Designing a nanobody against a Psychrobacter TusA family protein

The target is a sulfurtransferase of the TusA family from an unclassified Psychrobacter, and the sequence used may be only one domain of the protein.

Target sequence: MSLSAHTAPTDAQPWLAKLPTEITETLTAPIETFIDGRNLACPMPLLKTKVGLRTVNMGNMLYLLATDPNSQTDIQAFCRQSNLPLYQYTTPNDTTEGFVYHFFILKSQ

Starting nanobody (VHH) sequence: QVQLQESGGGLVQPGGSLRLSCAASGTDISFNIMGWYRQAPGKERELVASILSRGRTRYAESVEGRFTISRDNVKNTLYLQMNSLKPEDTAMYYCRDISYQSWGQGTQVTVSS

Predicted complex (target, then binder):
Amino acid sequence: MSLSAHTAPTDAQPWLAKLPTEITETLTAPIETFIDGRNLACPMPLLKTKVGLRTVNMGNMLYLLATDPNSQTDIQAFCRQSNLPLYQYTTPNDTTEGFVYHFFILKSQ
Amino acid sequence: QVQLQESGGGLVQPGGSLRLSCAASGTDISFNIMGWYRQAPGKERELVASILSRGRTRYAESVEGRFTISRDNVKNTLYLQMNSLKPEDTAMYYCRDISYQSWGQGTQVTVSS
């Protein structure tokens, strides 16, 4: 099954709409929790992710946005250590220099 | 900055094989959605194959069964094994880090007798 806007929180839907079809057709589990971690410094996006995952049901995803480049290292290390699948995509930040980092984390354990 | 460097292209006879490599730096491709694209003269660039962080793959219909995308996460390198090559496969082949929307410089594959 493909990821669709129908299986994601309302707040996430404008961000999912920015992603190309090749990403959204690749991600097949429902998004249960969305965390807007833009403009938060490392390690705040990771801490919110750890808390948010507690309420995500097995087999569903958490969707995180971040703008601090150091969040990439934090999230990657956490997912590797926790044996959680992680999928990433990066878009330009429309309002500032830099990027918006999109992380999809599957609660498989 | 993500940097991608392709290699392994060349001239090959119909029915032959080539293996393309794409060395990545500036990112850990084990978490990235990676792909190979190609562009024949006068045509638009098209997706040939893609691979997810979990190893799931997708292929263009025209290459399915003949091409295999893979990666070595230790070497941070993406591969495209191309078997049973046809003249229609002649193109510039590009490595792409889809997660970061970055392109390599391309490597030419020419299938000709």

The target site takes in helical residues at T21–T26 and Q72–R80, a strand at L86–T90, and nearby loop residues. Numbering is sequential along each chain, rather than by an antibody scheme.

Every structure and binding outcome here comes from computation, not from experiment. Each design makes one replacement in the best nanobody so far, called the parent, and is compared with it. The first parent is the starting nanobody, which the model cannot place on the target with confidence.

1. The first replacement is L52→R in CDR2, trading a hydrophobic side chain for a long, positive one. With the parent unplaced, L52 has no known partners. The design comes out behind in the prediction and is dropped. Its position is uncertain too, so contacts cannot explain the result.

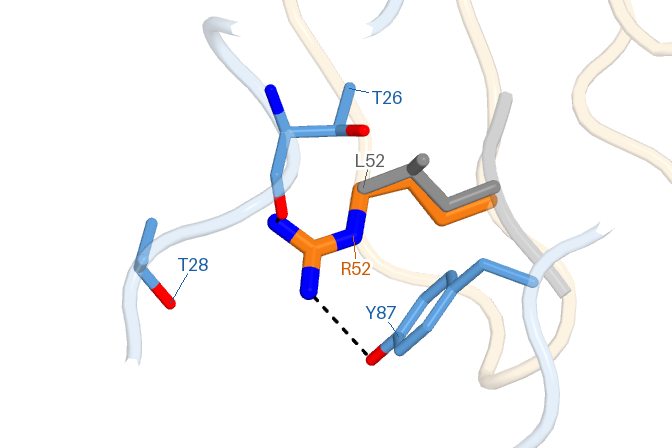
L52→R near target T26, T28 and Y87, with the old side chain gray, the new one orange and target residues blue. Only one of the repeated predictions is pictured each time, with dashes for its possible hydrogen bonds; the text goes by what most predictions agree on, which may be fewer bonds.

2. S99→D puts a negative charge in CDR3, where the serine has no dependable contacts. Predicted affinity falls, and the parent stays. The model still finds no reliable arrangement, leaving the cause open.

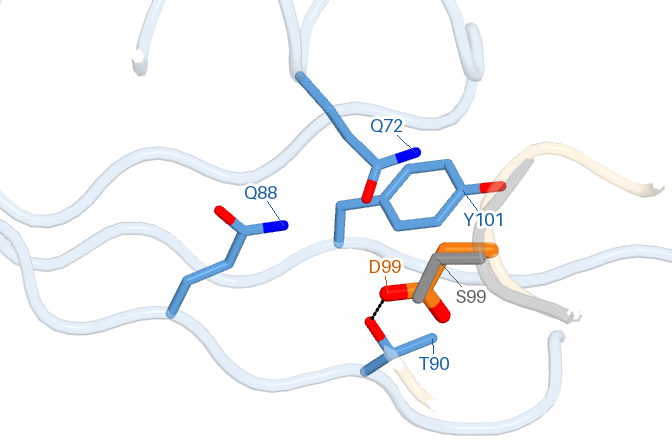
S99→D near target Q72, Q88, T90 and Y101, with the old binder laid onto the new pose.

3. Y100→T swaps a large CDR3 aromatic, whose partners are likewise unknown, for a small polar residue. This design is less likely to bind, by the model, and is set aside. The ring may offer useful surface, but neither complex is certain enough to show that.

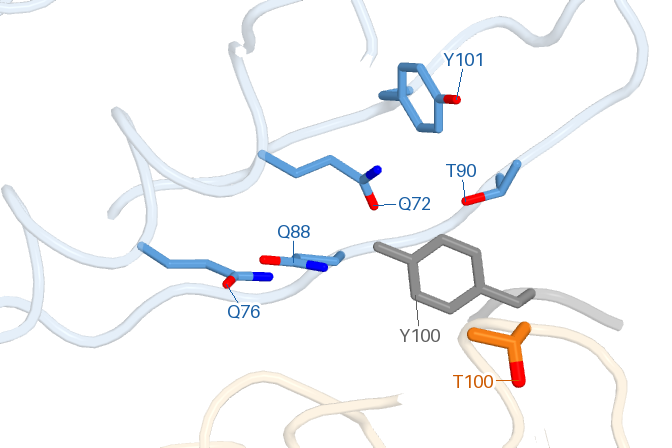
Y100→T near target Q72, Q76, Q88, T90 and Y101.

4. S30→E adds a carboxylate to CDR1, replacing a serine with no established contacts. The replacement is predicted to improve binding, and the design becomes the parent. The model now places the nanobody confidently, with E30 forming a salt bridge to target R80. That charge pair plausibly helps settle the binder in one orientation.

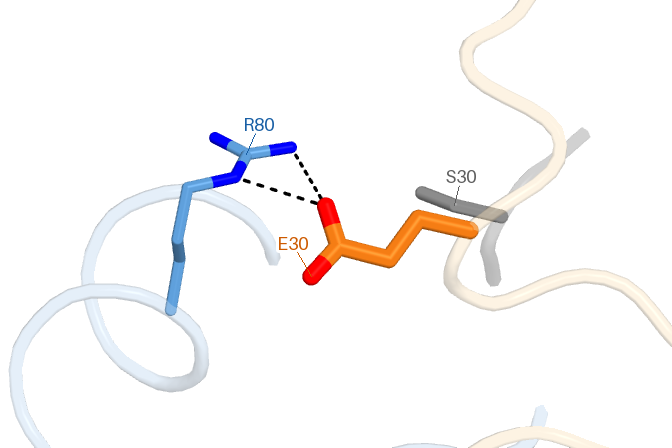
S30→E beside target R80.

5. S99→T adds a methyl group in CDR3. The parent's serine lies against target Q88 and hydrogen-bonds to its backbone, while its own backbone pairs with that of target T90. The modelled interaction gets stronger, so T99 is carried forward. Threonine keeps those contacts, reaches target Y89 and adds a backbone hydrogen bond to T90. Elsewhere, binder I33, L47 and I98 come against target I23, E22 and Y89, respectively. Threonine favors extended backbones, so it may steady the pairing with the target strand while retaining the hydroxyl.

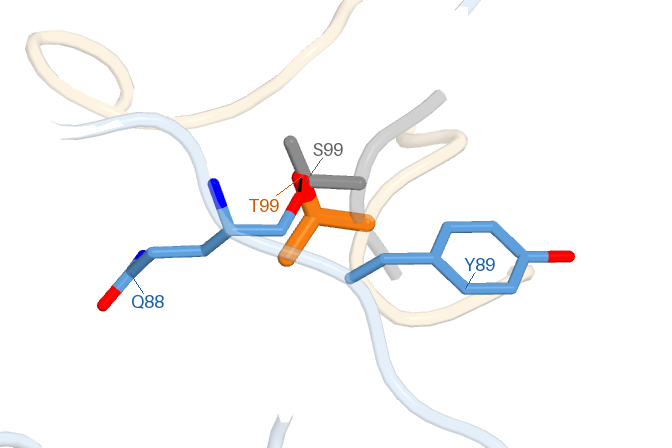
S99→T beside target Q88 and Y89.

6. L52→Y puts an aromatic ring with a hydroxyl into CDR2, where leucine rests on target T26 and Y87. The design is predicted to impair binding and is not kept. Tyrosine touches the same residues, and binder Q101 gains a hydrogen bond to target Y89. However, binder L47, S53 and I98 lose their packing with target E22, Y87 and Y89. The tyrosine seems to disturb the surrounding fit without finding new partners itself.

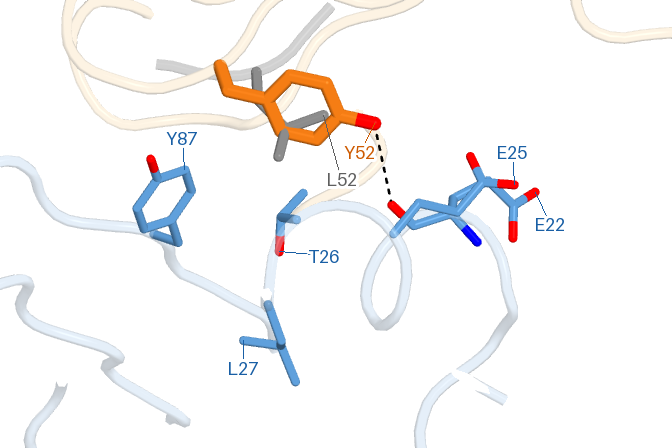
L52→Y among target E22, E25, T26, L27 and Y87.

7. R56→I exchanges a charged CDR2 residue for a branched hydrophobic one. The arginine touches target T26 and hydrogen-bonds to its backbone. Predicted affinity rises, making this the new parent. Isoleucine gives up the hydrogen bond but contacts both T26 and Y87 of the target, and binder I98 picks up target E22. An exposed hydrogen bond competes with water, so covering the tyrosine with a nonpolar group may be worth more.

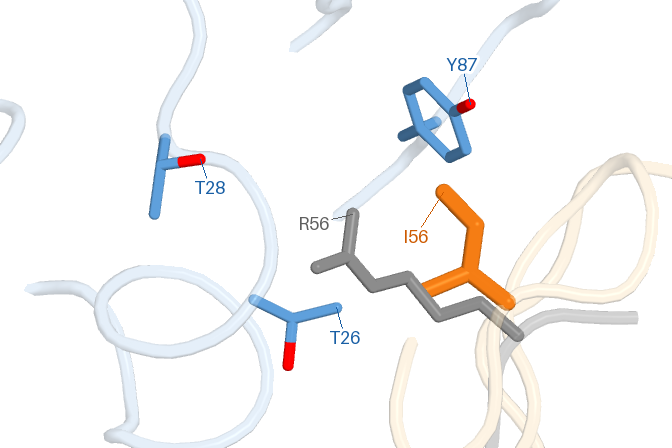
R56→I near target T26, T28 and Y87.

8. Q101→M replaces an amide with a thioether in CDR3. The glutamine lies along target Y89 and hydrogen-bonds to the backbone of target T90. The modelled interaction gets weaker, and Q101 stays. Methionine only grazes those residues. It is similar in length but a poor hydrogen-bond partner, which probably makes it a bad match for exposed strand backbone.

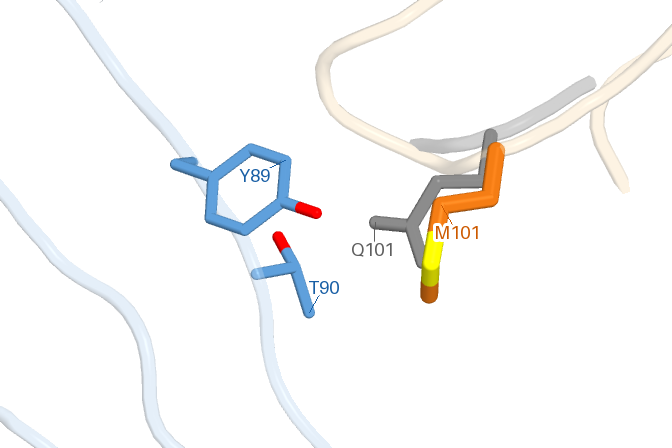
Q101→M beside target Y89 and T90.

9. R58→Y changes a CDR2 arginine that forms a salt bridge with target E25, hydrogen-bonds to the backbone of T21, and lies across E25 and T26. The design comes out far behind in the prediction and is discarded. Tyrosine retains only the contact with T26, and binder R54 loses its hydrogen bond to the backbone of target N83. This acidic helix appears to need the charge and reach of arginine.

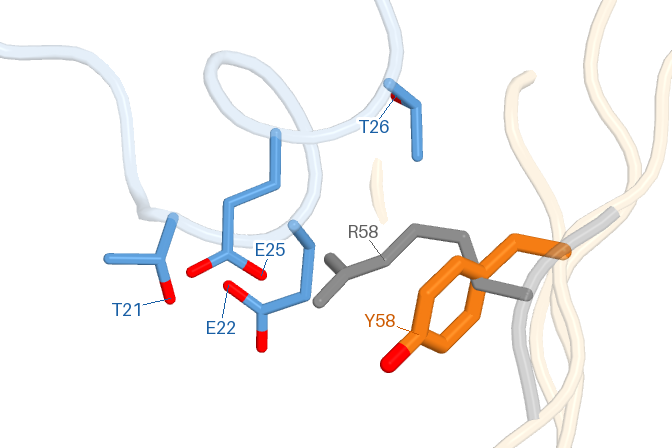
R58→Y near target T21, E22, E25 and T26.

10. S53→Y greatly enlarges a CDR2 residue that hydrogen-bonds to the backbone of target L86 and touches Y87. Predicted affinity falls sharply, so the serine is retained. The ring settles on target P85 and L86 without that hydrogen bond. Binder F31 and L52 lose contact with target Q88 and L27, and R54 loses its bond to the N83 backbone. The likely problem is bulk where the loop needs to approach closely.

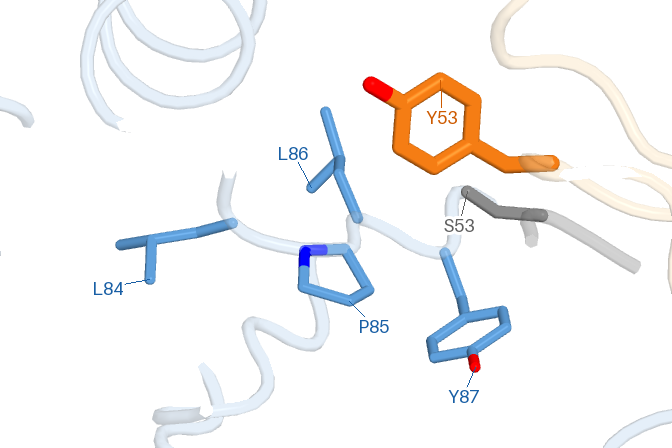
S53→Y near target L84, P85, L86 and Y87.

11. F31→H puts a smaller, more polar ring in CDR1. The phenylalanine nestles among target Q76, R80, L86 and Q88, between helix and strand. By the model, this design is much less likely to bind, and it is dropped. The nanobody can no longer be placed reliably. This suggests that F31 is a hydrophobic anchor whose role histidine cannot fill.

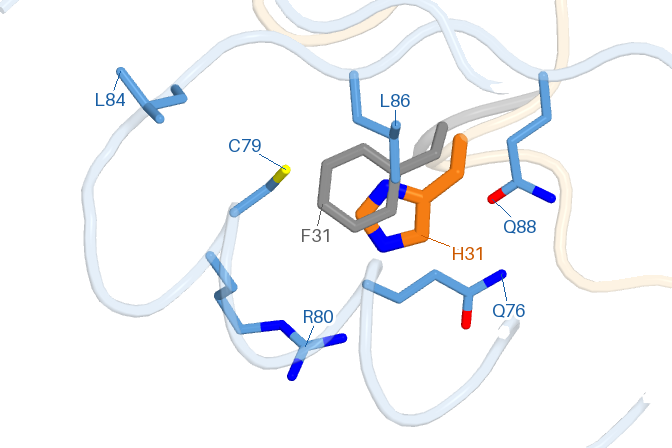
F31→H among target Q76, C79, R80, L84, L86 and Q88.

12. I98→L changes the branching of a CDR3 side chain that touches target E22. Predicted affinity is essentially unchanged, and the parent keeps I98. Leucine makes the same contact, so the exact shape seems to matter little between these isomers.

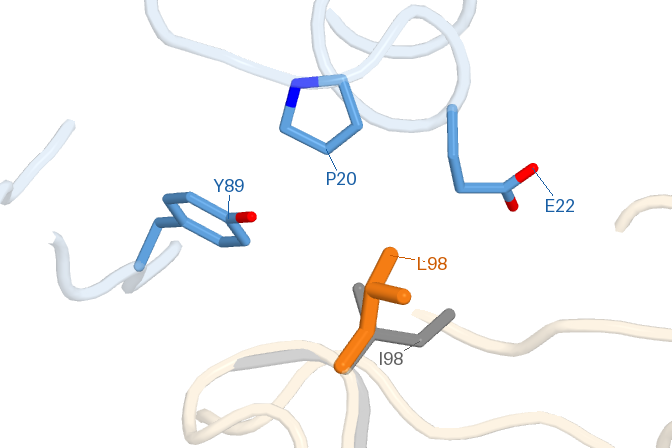
I98→L near target P20, E22 and Y89.

13. E30→L substitutes a nonpolar residue for the CDR1 glutamate paired with target R80. The modelled interaction gets much weaker, and E30 stays. Leucine scarcely reaches R80, and binder R54 loses its hydrogen bond to the target N83 backbone. Similar bulk without the charge appears to be no substitute for the salt bridge.

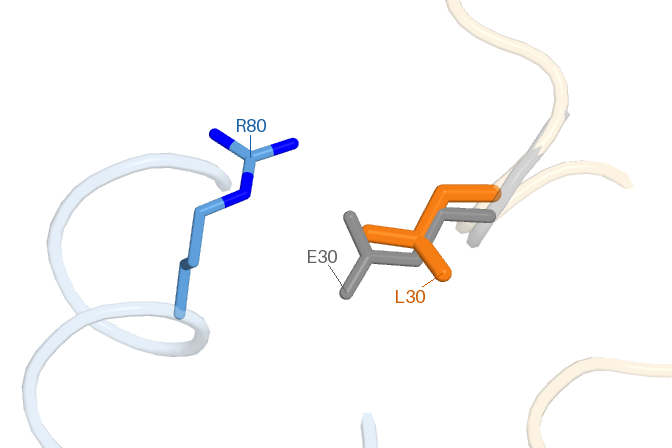
E30→L beside target R80.

14. F31→M offers a flexible hydrophobic chain in place of the CDR1 ring seated among target Q76, R80, L86 and Q88. It is predicted to impair binding severely and is not adopted. As with histidine, the binder's placement becomes uncertain. Together, the variants suggest that this spot needs a broad, rigid ring as well as nonpolar character.

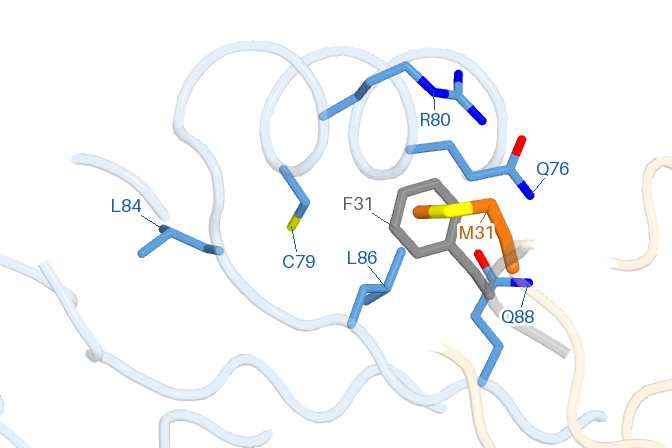
F31→M among target Q76, C79, R80, L84, L86 and Q88.

15. L52→F returns to the CDR2 leucine, which in the current parent touches target T26, L27 and Y87. The design comes out ahead in the prediction and takes over as parent. Phenylalanine keeps those partners and extends to target I23, while binder R58 gains a hydrogen bond to T26. In exchange, binder F31, I98 and T99 lose packing with target Q88, E22 and Y89. A larger, wholly nonpolar group probably fills this patch better. Tyrosine's hydroxyl and arginine's charge may suit it poorly, although both were tried in earlier parents.

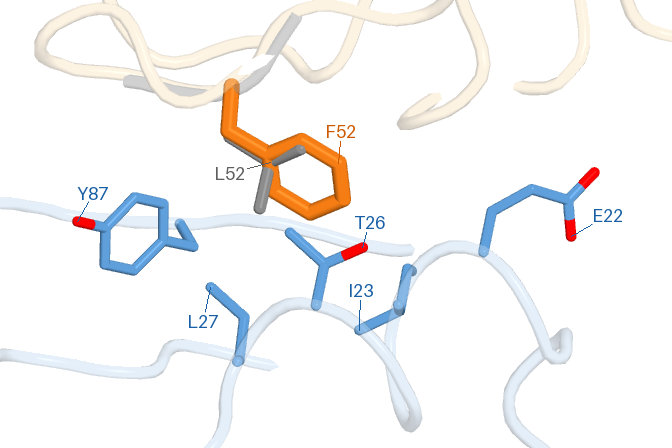
L52→F among target E22, I23, T26, L27 and Y87.

16. E30→R reverses the charge of the CDR1 residue that forms the salt bridge with target R80. Predicted affinity falls steeply, and the parent stands. The model loses confidence in where the nanobody sits. Repulsion between the arginines is a likely cause, consistent with glutamate also faring better than serine and leucine.

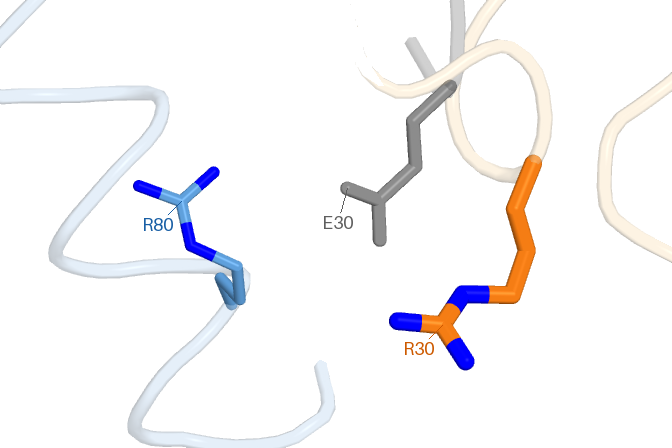
E30→R beside target R80.

17. T99→Q lengthens the CDR3 residue that rests on target Q88, hydrogen-bonds to its backbone and makes backbone hydrogen bonds with T90. The design is far less likely to bind, by the model, so T99 remains. The nanobody shifts, and glutamine lies on target Y89 and T90, bonding to the T90 backbone. Binder F31 gains packing and a backbone bond with target Q88, and I33 meets Y87, but F52 leaves target I23 and R54 loses its hydrogen bonds to N83. A short hydroxyl side chain seems to hold the strand pairing in register, which would also fit the earlier result with aspartate.

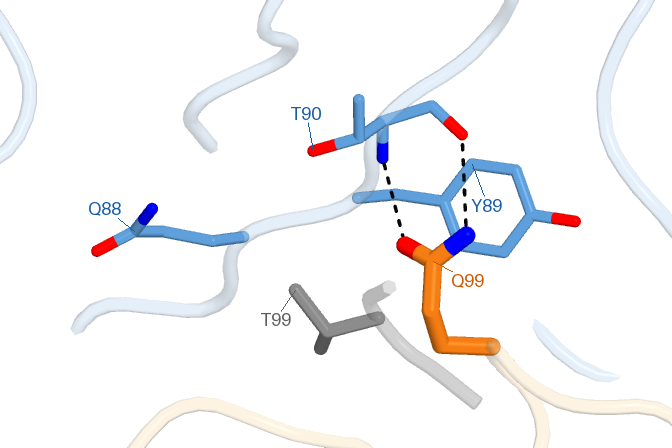
T99→Q beside target Q88, Y89 and T90.

The best design overall is design 15, which carries S30→E, L52→F, R56→I and S99→T. It has a confidently modelled interface and comes out far ahead of the starting nanobody in the prediction.

Final sequence: QVQLQESGGGLVQPGGSLRLSCAASGTDIEFNIMGWYRQAPGKERELVASIFSRGITRYAESVEGRFTISRDNVKNTLYLQMNSLKPEDTAMYYCRDITYQSWGQGTQVTVSS

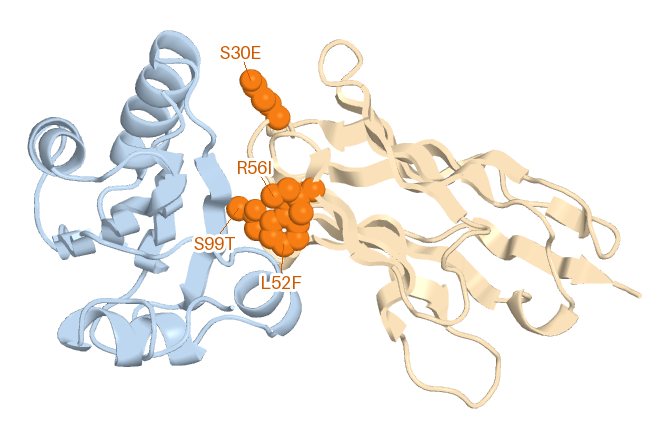
The whole final complex, with the target pale blue, the binder pale orange and side chains that differ from the start as orange spheres.

The predictions favor a binder with nonpolar packing flanked by complementary charges. Binder position 30 needs a negative charge for target R80, and position 58 a long, positive side chain for target E25. Phenylalanine is preferred both at 31, against target Q76, R80 and L86, and at 52, against I23, T26, L27 and Y87. Isoleucine at 56 adds cover for Y87, while 53 is best kept small.

Along the target's Q88–T90 strand, the predictions favor hydrogen bonding from threonine at binder position 99 and glutamine at 101. Tyrosine is preferred to threonine at 100, where it bonds to target Q72 and rests on T90 in the final model, and 98 accepts isoleucine or leucine. Binder R54 also bonds to target N83, and framework Y37 to E22, though neither was varied. The changes to avoid, by the model, are removing or reversing the paired charges, replacing the ring at 31, putting polar groups at 52, crowding 53, and giving up the short hydroxyl side chain at 99 or the amide at 101.